Designing a minibinder against a Patescibacteria nuclease

The target is a Phage-Barnase-EndoU-ColicinE5/D-RelE like nuclease 3 domain-containing protein from the Patescibacteria group.

Target sequence, possibly a single domain: MLQLTDEQFDKLKSNSEELYKSIGEIYCPYFKEKIVFNAKGLEHLKFKSKNHARSRDDQYIRLKLLHLAPKILELSKTIQGFSERKIFELNRSNHRNEKILVDVNYYEFVAVLEEVRVRIIIKKVGTAPKYFWSIIPHWKVDKITGKRKMNYGNPEDD

Starting binder sequence: MSLSISEALRRLRRYFRRNPWVLEDLEERGFTEEMIEEAVRRKDGTYRVDGRTIIVKFDGDVVHIIIYEPNGNRDQIQLDPRDIFDENYPFQ

A model of the two together, with the target as the first chain:
């Protein structure tokens, strides 16, 4: 656990937001299309869900790794995982709000770059373009055994 | 082109030796290595474990392990010989 002052952490967040906004879109060879780095992905680095901020340590790790995401995606010719979920989404057509069931796809890229193994998640909702969703370390250390353990979870929350 | 069953099994065993935590994750979901190997031997085999369905499919050199949860959610693991996750297949 790193000990940072509030000012040091705020500077990291500001620098990381500038980096994120500078990325725009990245061509991914596996998909043969561009992946968008939009506001939803930036928010997800900081918040697990609306009004549920990630812990400071969790945010720090993700922001520290962020620069690897565009580098890895532009080199990725293979994919390591895929998950499909169904969610309800509000549909505002025809003068009414309706919940419809849409497919949500998560695409997982696992790579080693700069001696760090990371997992990058790309999200796609329905027919919308694919966008960056998350980056996390691929490993965590099990506090009881001291051994490496995969850092997997629900891709929506990761 | 599909892999031979023998080659697919060799790749799967090597993968689990190099990445034992992947197998641990599958075991937490109810799939033993023996079940996965048997699915590979049957090629495009389908098994049910605790209400989950596992399907093994070959698509050229890539082996797909597809898991359907009882609620219809789908997870898929891909064993691709060009996989950068494999420490013997570095970035170019």
């Amino acid at each position: 656990m790193l000990q940072l002052t509030d000012e040091q952490f705020d500077k990291l967040k500001s620098n990381s937001e500038e980096l994120y906004k500078s990325i725009g879109e990245i061509y991914c060879p596996y998909f043969k299309e561009k992946i968008v780095f939009n506001a939803k992905g930036l928010e997800h680095l900081k918040f697990k869900s609306k009004n549920h901020a990630r812990s400071r340590d969790d945010q720090y790790i993700r922001l520290k790794l962020l620069h690897l995401a565009p580098k890895i995606l532009e080199l990725s010719k293979t994919i390591q995982g895929f998950s499909e979920r169904k969610i309800f989404e509000l549909n505002r057509s025809n003068h009414r709000n309706e919940k419809i069931l849409v497919d949500v796809n998560y695409y997982e890229f696992v790579a080693v770059l700069e001696e760090v193994r990371v997992r990058i998640i790309i999200k796609k909702v329905g027919t919308a373009p694919k966008y960056f969703w998350s980056i996390i370390p691929h490993w965590k250390v099990d506090k009881i055994t001291g051994k490496r353990k995969m850092n997997y979870g629900n891709p929506e929350d990761d | 082109m599909s892999l031979s069953i023998s080659e697919a099994l060799r790749r799967l065993r090597r993968y689990f030796r190099r990445n034992p935590w992947v197998l641990e994750d599958l075991e937490e979901r109810g799939f033993t290595e023996e079940m996965i190997e048997e699915a590979v031997r049957r090629k495009d085999g389908t098994y049910r474990v605790d209400g989950r369905t596992i399907i093994v499919k070959f698509d050229g050199d890539v082996v797909h392990i597809i898991i359907y949860e009882p609620n219809g959610n789908r997870d898929q693991i891909q064993l691709d010989p060009r996989d950068i996750f494999d420490e013997n297949y570095p970035f170019q």

All structures and outcomes here are computed predictions, plausible but not verified by measurement.

1. Is the binder predicted to bind better with Gln78→Thr? Prediction: Yes, better. On binder strand 4, Gln78 only grazes target Tyr30, Ile79 and Gln80, whereas Thr78 forms a backbone hydrogen bond with Gln80. Threonine's branched side chain favors an extended backbone, which probably helps the strands pair. This candidate becomes the running best.

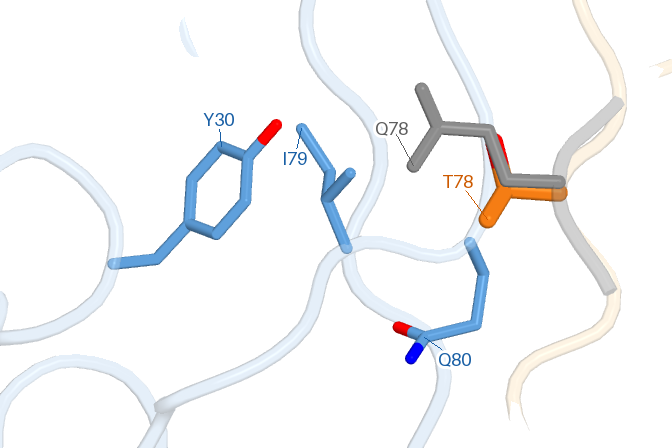
Gln78→Thr near target Tyr30, Ile79 and Gln80, with the old side chain gray, the new one orange and target residues blue. Here and below, any dashes link polar atoms that lie close in one sampled model; the discussion ignores those that don't recur across predictions.

2. Is the Glu24→Arg candidate expected to be a stronger binder? Prediction: No, it's weaker. On binder helix 2, Glu24 brushes target Arg148, while Arg24 rests against target Tyr152. The pose shifts, bringing binder Arg18 to target Arg117 and His138. Placing a positive charge near Arg148 may cost more than these contacts return.

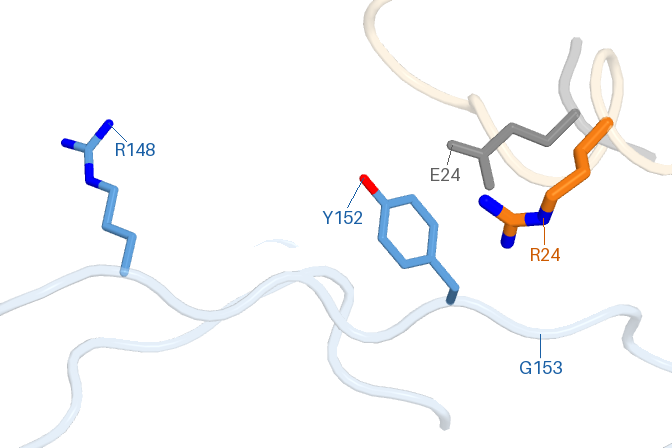
Glu24→Arg beside target Arg148, Tyr152 and Gly153.

3. Claim: the Phe85→Asp candidate and the running best have about equal predicted affinity. True or false? Prediction: False; the candidate binds worse. Phe85, in a binder loop, nestles against target Leu75 and Ala111 and shares a backbone hydrogen bond with Val112. With aspartate, no reliable pose emerges, plausibly because a small charged group suits this hydrophobic patch poorly.

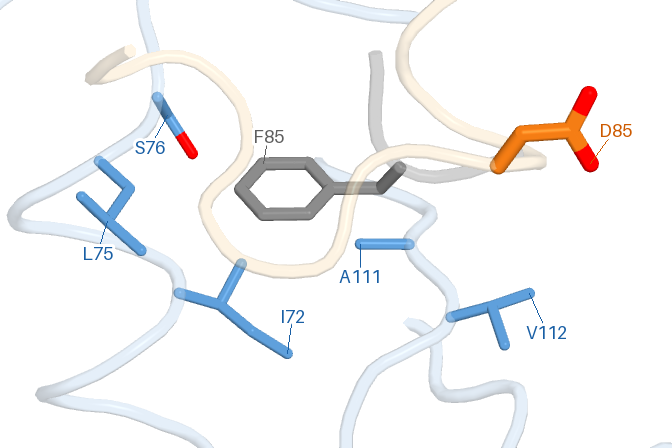
Phe85→Asp laid onto the earlier pose, near target Ile72, Leu75, Ala111 and Val112.

4. Would Asp25→Ser/Glu28→Arg/Asp86→Asn strengthen the modelled grip? Prediction: Yes, it strengthens binding. On binder helix 2, Ser25 turns a glancing contact with target Gly153 into a hydrogen bond to its backbone, and Glu24 settles against target Arg148. Binder Arg28 and loop residue Asn86 give up salt bridges to target Lys147 and Arg117, respectively. The gains may outweigh these losses, but no single substitution can be credited. All three carry forward.

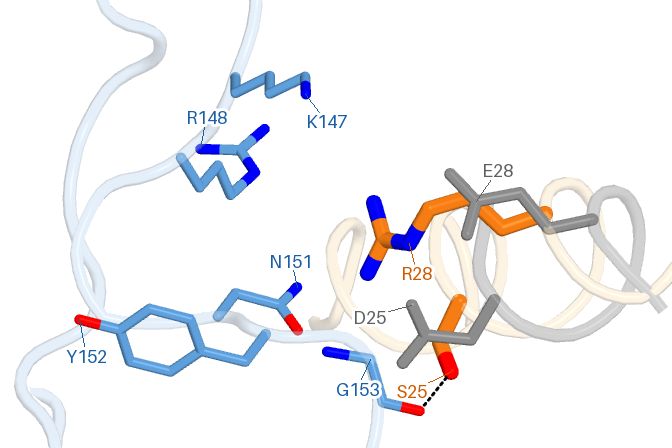
Asp25→Ser/Glu28→Arg near target Lys147, Arg148, Asn151, Tyr152 and Gly153.

5. Does Ile84→Ala improve predicted binding? Prediction: No, it's about the same. Binder loop residue Ile84 only skims target Gln80, and Ala84 makes no lasting contact. The pose shifts and parts binder Arg29 from the like-charged target Arg85. Isoleucine seems to contribute little here, though it stays in the running best.

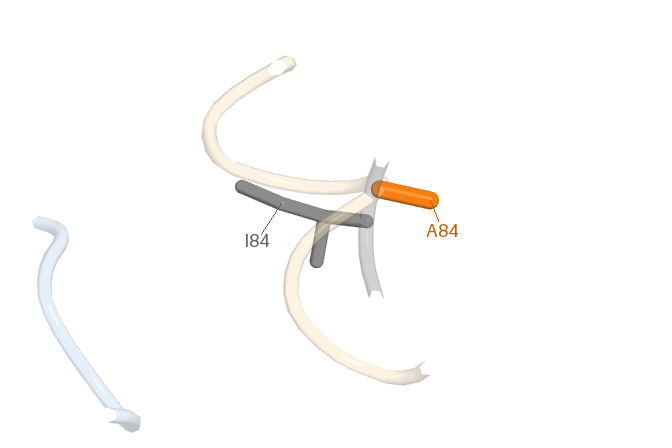
Ile84→Ala, with the old binder laid onto the new pose and no target residue close enough to draw.

6. Is the Glu24→Asp/Asp80→Thr candidate a stronger binder in the model? Prediction: No, it's far weaker. Binder Glu24 forms a salt bridge with target Arg148, which the shorter aspartate loses. Binder loop residue Asp80 leans on target Thr78, whereas Thr80 merely brushes target Gln80. The pose shifts, and binder Asn19 hydrogen-bonds to target His138. Either loss could explain the decline.

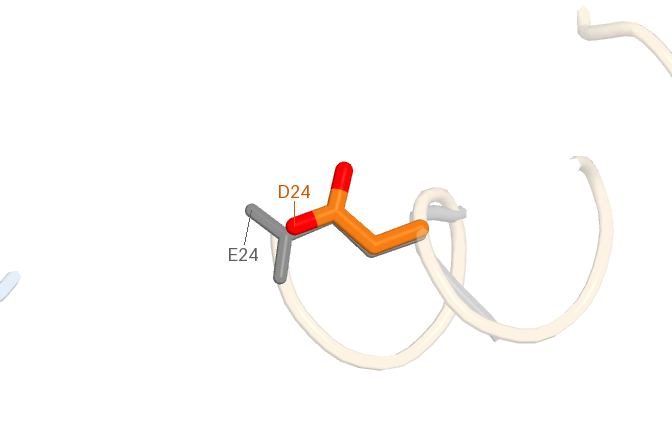
Glu24→Asp, with the old binder laid onto the new pose and no target residue within drawing range.

7. Claim: Asp80→Val leaves predicted binding about equal to that of the running best. True or false? Prediction: False; the candidate binds far worse. Binder Asp80 sits against target Thr78, but with valine the binder cannot be placed with confidence. Both valine and the earlier threonine remove the charge and branch near the backbone, so this loop may need aspartate's charge or its ease in forming turns.

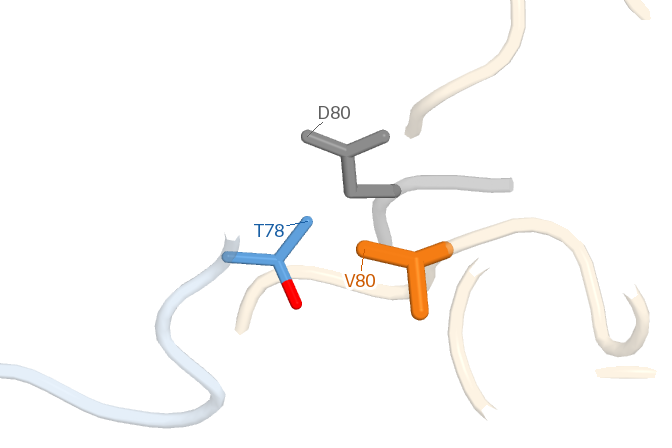
Asp80→Val beside target Thr78.

8. Would Trp21→Tyr/Gln76→His/Phe85→Tyr tighten the computed grip? Prediction: No, it weakens the grip greatly. On binder helix 2, Trp21 lies against target Val110, Arg119 and His138; Tyr21 retains only Arg119 and adds a backbone hydrogen bond to Asn151. Binder His76 preserves the contacts with target Phe82, but Tyr85 loses an already faint touch on target Val110 through Val112. Binder Arg74 also leaves target Phe82, and binder Thr78 loses its bond to target Gln80. The damage cannot be assigned to one substitution.

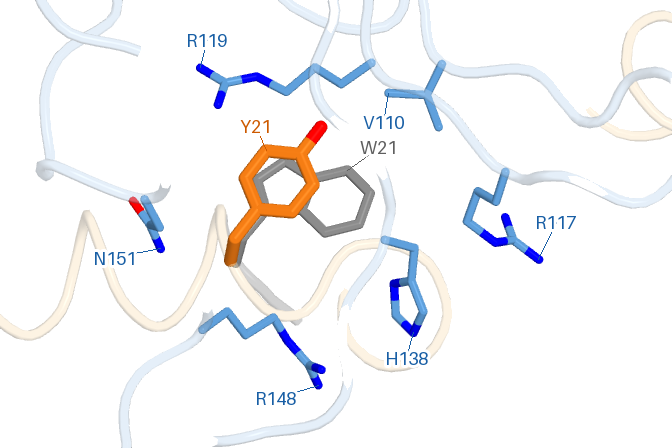
Trp21→Tyr among target Val110, Arg119, His138 and Asn151.

9. Is the binder expected to bind better with Glu24→Phe? Prediction: No, far worse. Binder Glu24 lies along target Arg148 and pairs with its charge, while Phe24 scarcely reaches it in a shifted pose. Losing the salt bridge is the likely cost, even though binder Arg29 moves away from the positive target Arg85.

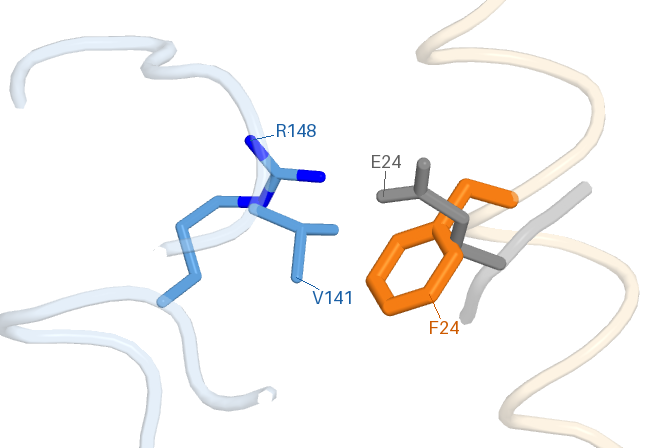
Glu24→Phe near target Val141 and Arg148, with the old binder laid onto the new pose.

10. Is the Trp21→Ala candidate predicted to be a stronger binder? Prediction: No, it's weaker. Binder Trp21 spans target Val110, Arg119 and His138, whereas Ala21 meets Met150 instead. The pose shifts, and binder Glu24 loses its salt bridge to target Arg148. The broad ring probably helps hold helix 2 in position, which a methyl group cannot do.

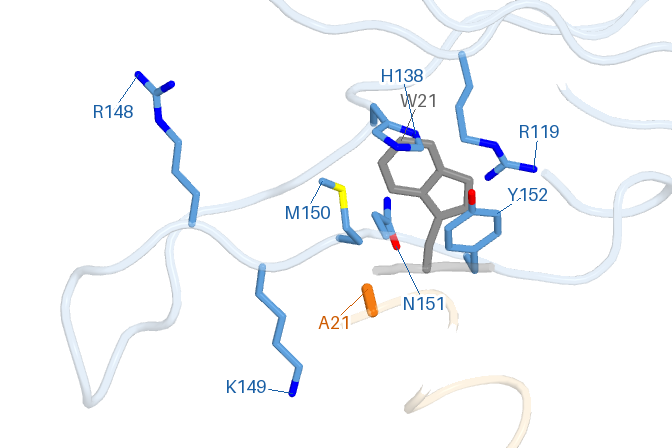
Trp21→Ala near target Arg119, His138, Arg148 and Met150.

11. Claim: the Trp21→Leu/Arg29→Trp/Asn73→Tyr candidate matches the running best in computed affinity. True or false? Prediction: False; it binds far worse. The binder adopts a different pose, with Leu21 on target Phe82, away from tryptophan's site. Binder positions 29 (helix 2) and 73 (strand 4) both leave target Arg85: Trp29 meets target Lys77 and Thr78, while Tyr73 meets target Ile72, Leu75, Ser76 and Ala111. The new hydrophobic groups may favor a poorer arrangement, though their effects cannot be separated.

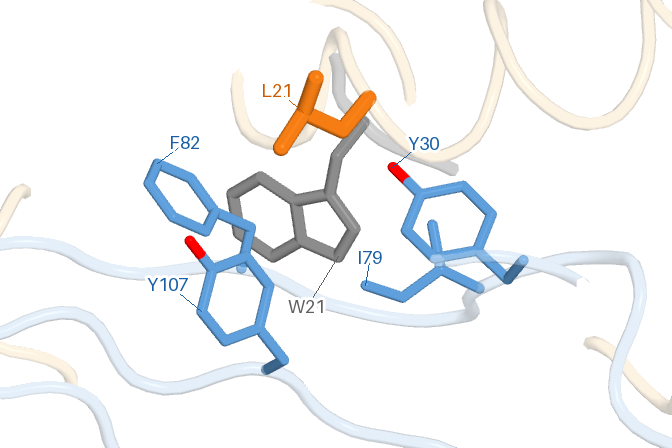
Trp21→Leu near target Tyr30, Ile79, Phe82 and Tyr107, with the old binder laid onto the new pose.

12. Would Tyr47→Leu/Gln76→Val strengthen the predicted grip? Prediction: Yes, it strengthens binding greatly. On binder strand 4, Val76 keeps glutamine's backbone hydrogen bond and close contact with target Phe82. Position 47, on binder strand 1, has no steady contact either way. As the pose shifts, binder Trp21 gains target Gln80, binder Phe85 gains target Ile72, and binder Glu87 forms a salt bridge with target Arg117, while binder Glu24 releases target Arg148. Valine may stabilize the strand and leucine may adjust the fold, but neither is tested alone. Both carry forward.

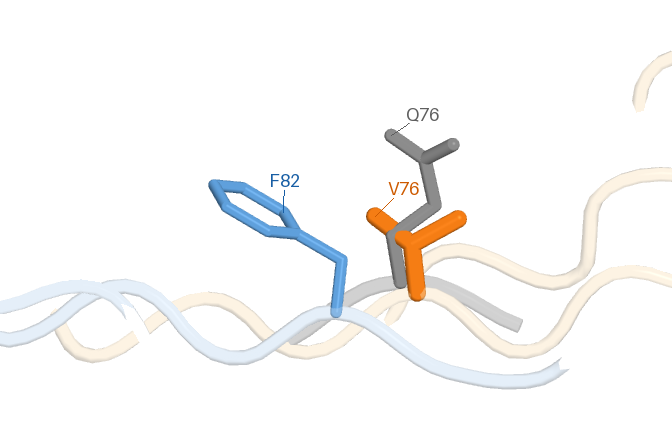
Gln76→Val beside target Phe82.

13. Does the modelled binder bind better with Arg74→Asn/Val76→Asn? Prediction: No, far worse. On binder strand 4, Arg74 and Val76 both press against target Phe82. Their backbones pair with target Glu84 and Phe82, respectively, and Arg74 adds a salt bridge to Glu84. The candidate yields no trustworthy pose. Asparagine is short, neutral and a poor strand former, so either substitution could undermine this pairing.

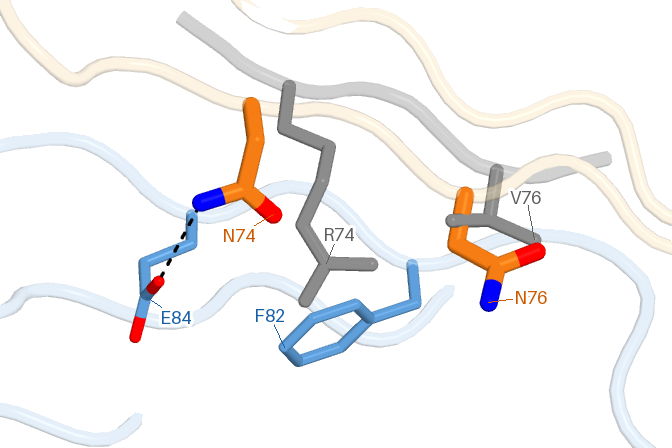
Arg74→Asn/Val76→Asn beside target Phe82 and Glu84.

14. Is the Asn73→Tyr candidate computed to be a stronger binder? Prediction: No, it's weaker. Either side chain rests on target Arg85, but with tyrosine, binder Arg74 loses its backbone hydrogen bond to that residue. Binder Trp21 also leaves target Arg117, although binder Glu24 gains target Met150. The bulkier ring may disturb how the strand sits.

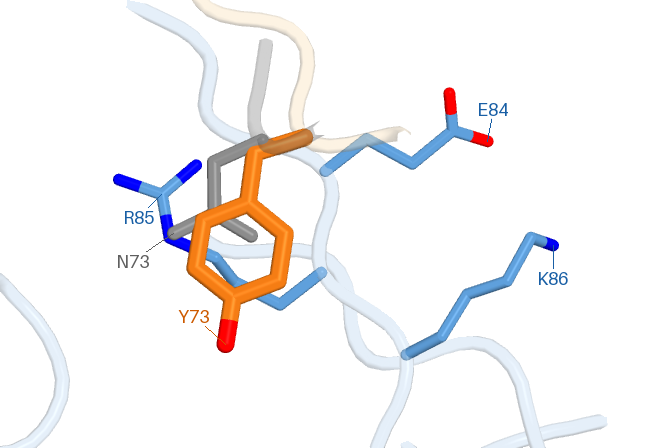
Asn73→Tyr near target Glu84, Arg85 and Lys86.

15. Claim: the Val22→Ala candidate and the running best are predicted to bind about equally. True or false? Prediction: False; the candidate binds better. Neither residue at this position on binder helix 2 keeps a contact with the target, so the contacts do not explain the gain. Ala22 joins the running best.

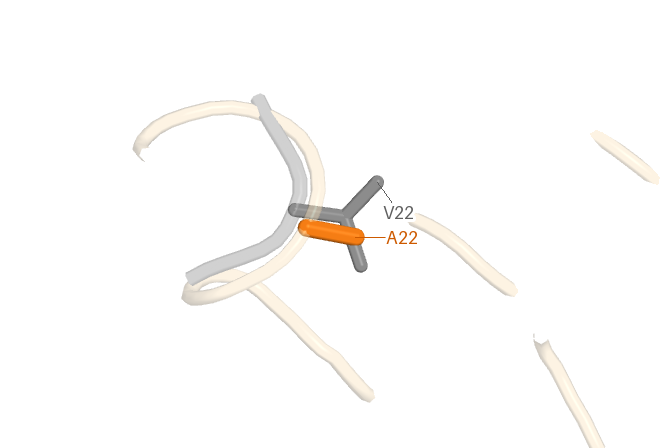
Val22→Ala, with no target residue near enough to show.

16. Would Asp75→Leu strengthen the expected grip? Prediction: No, it weakens the grip. On binder strand 4, Asp75 hydrogen-bonds to target Ser83 and forms a salt bridge with Arg85. Leucine can do neither and only grazes target Phe82 and Ser83; binder Arg74 also loses its backbone bond to target Arg85. This spot appears to reward polar, charge-matched chemistry.

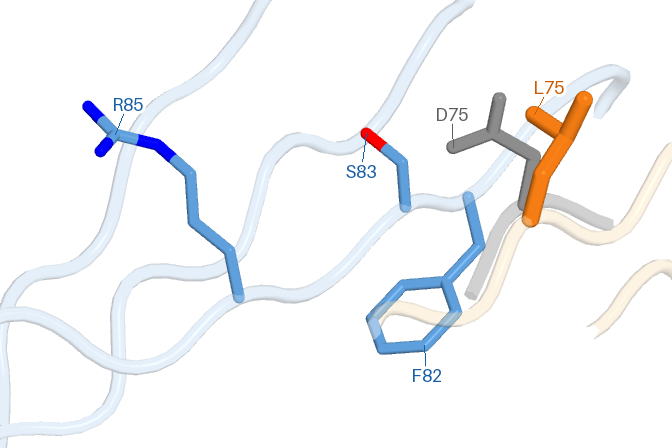
Asp75→Leu beside target Phe82, Ser83 and Arg85.

17. Does Arg82→Glu give better computed binding? Prediction: No, about the same. In this binder loop, either residue only brushes target Thr78, which may be why reversing the charge matters so little. Binder Asp83 gains a hydrogen bond to target Gln80 without clear benefit, and the binder keeps Arg82.

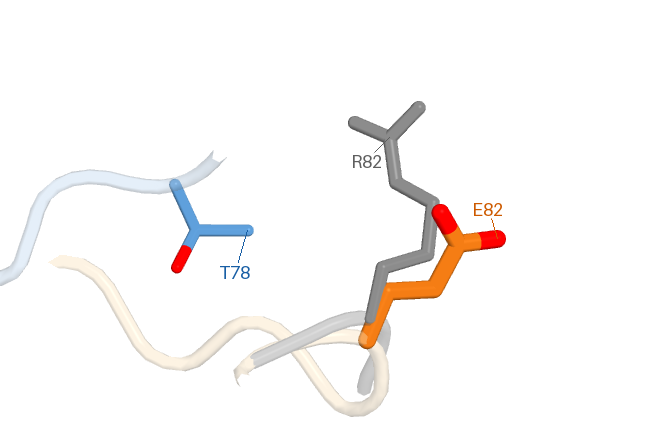
Arg82→Glu near target Thr78.

18. Is the Arg28→Glu candidate a stronger binder as modelled? Prediction: No, it binds about as well. Binder Arg28 hydrogen-bonds to target His138 but sits near the positive Arg119. Glutamate gives up both and lightly touches target Asn151, so the lost bond and the relieved repulsion may cancel. Arg28 stays.

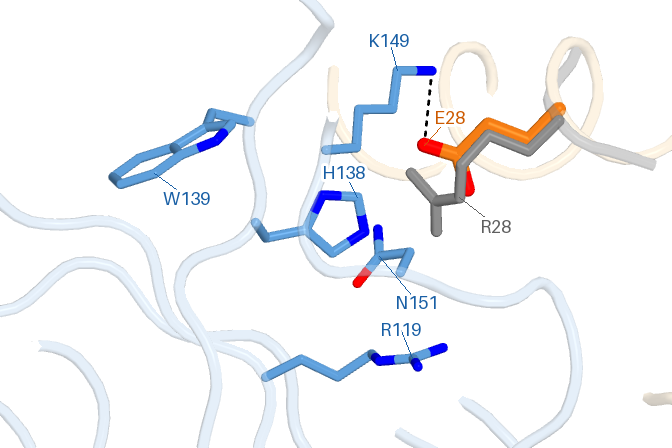
Arg28→Glu near target Arg119, His138 and Asn151.

The overall best is candidate 15, which carries Val22→Ala/Asp25→Ser/Glu28→Arg/Tyr47→Leu/Gln76→Val/Gln78→Thr/Asp86→Asn. It is predicted to bind far better than the start, through a confidently modelled interface.

Final binder sequence: MSLSISEALRRLRRYFRRNPWALESLERRGFTEEMIEEAVRRKDGTLRVDGRTIIVKFDGDVVHIIIYEPNGNRDVITLDPRDIFNENYPFQ

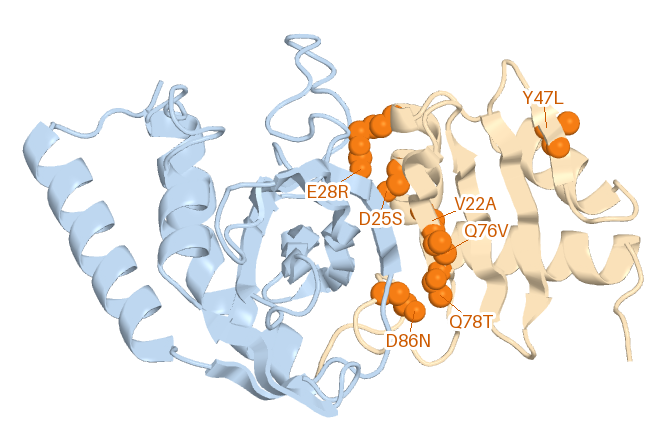
The final complex, with the target pale blue, the binder pale orange and side chains that differ from the start as orange spheres.

What does this target want from a binder? The predictions favor a strand that pairs with the backbone of target Gln80, Phe82 and Glu84. Branched strand formers suit binder positions 76 and 78, as valine and threonine. Binder Arg74 and Asp75 complement the charges of target Glu84 and Arg85, and binder position 73 does better with compact asparagine than with tyrosine.

Beyond the strand, the predictions favor aromatic anchors: binder Trp21 against target Gln80, Val110, Arg117 and His138, and binder Phe85 against target Ile72, Leu75 and Ala111. Polar residues complete the final interface, with binder Glu24 and Glu87 pairing with target Arg117, binder Ser25 bonding to target His138, and binder Asp80 resting on target Thr78.

The predictions argue against shrinking binder Trp21, putting an acid in place of Phe85, replacing the acids at 24, 75 or 80 with hydrophobic groups, reversing the charge at 24, or placing asparagine at both 74 and 76. Binder positions 28, 82 and 84 appear more tolerant.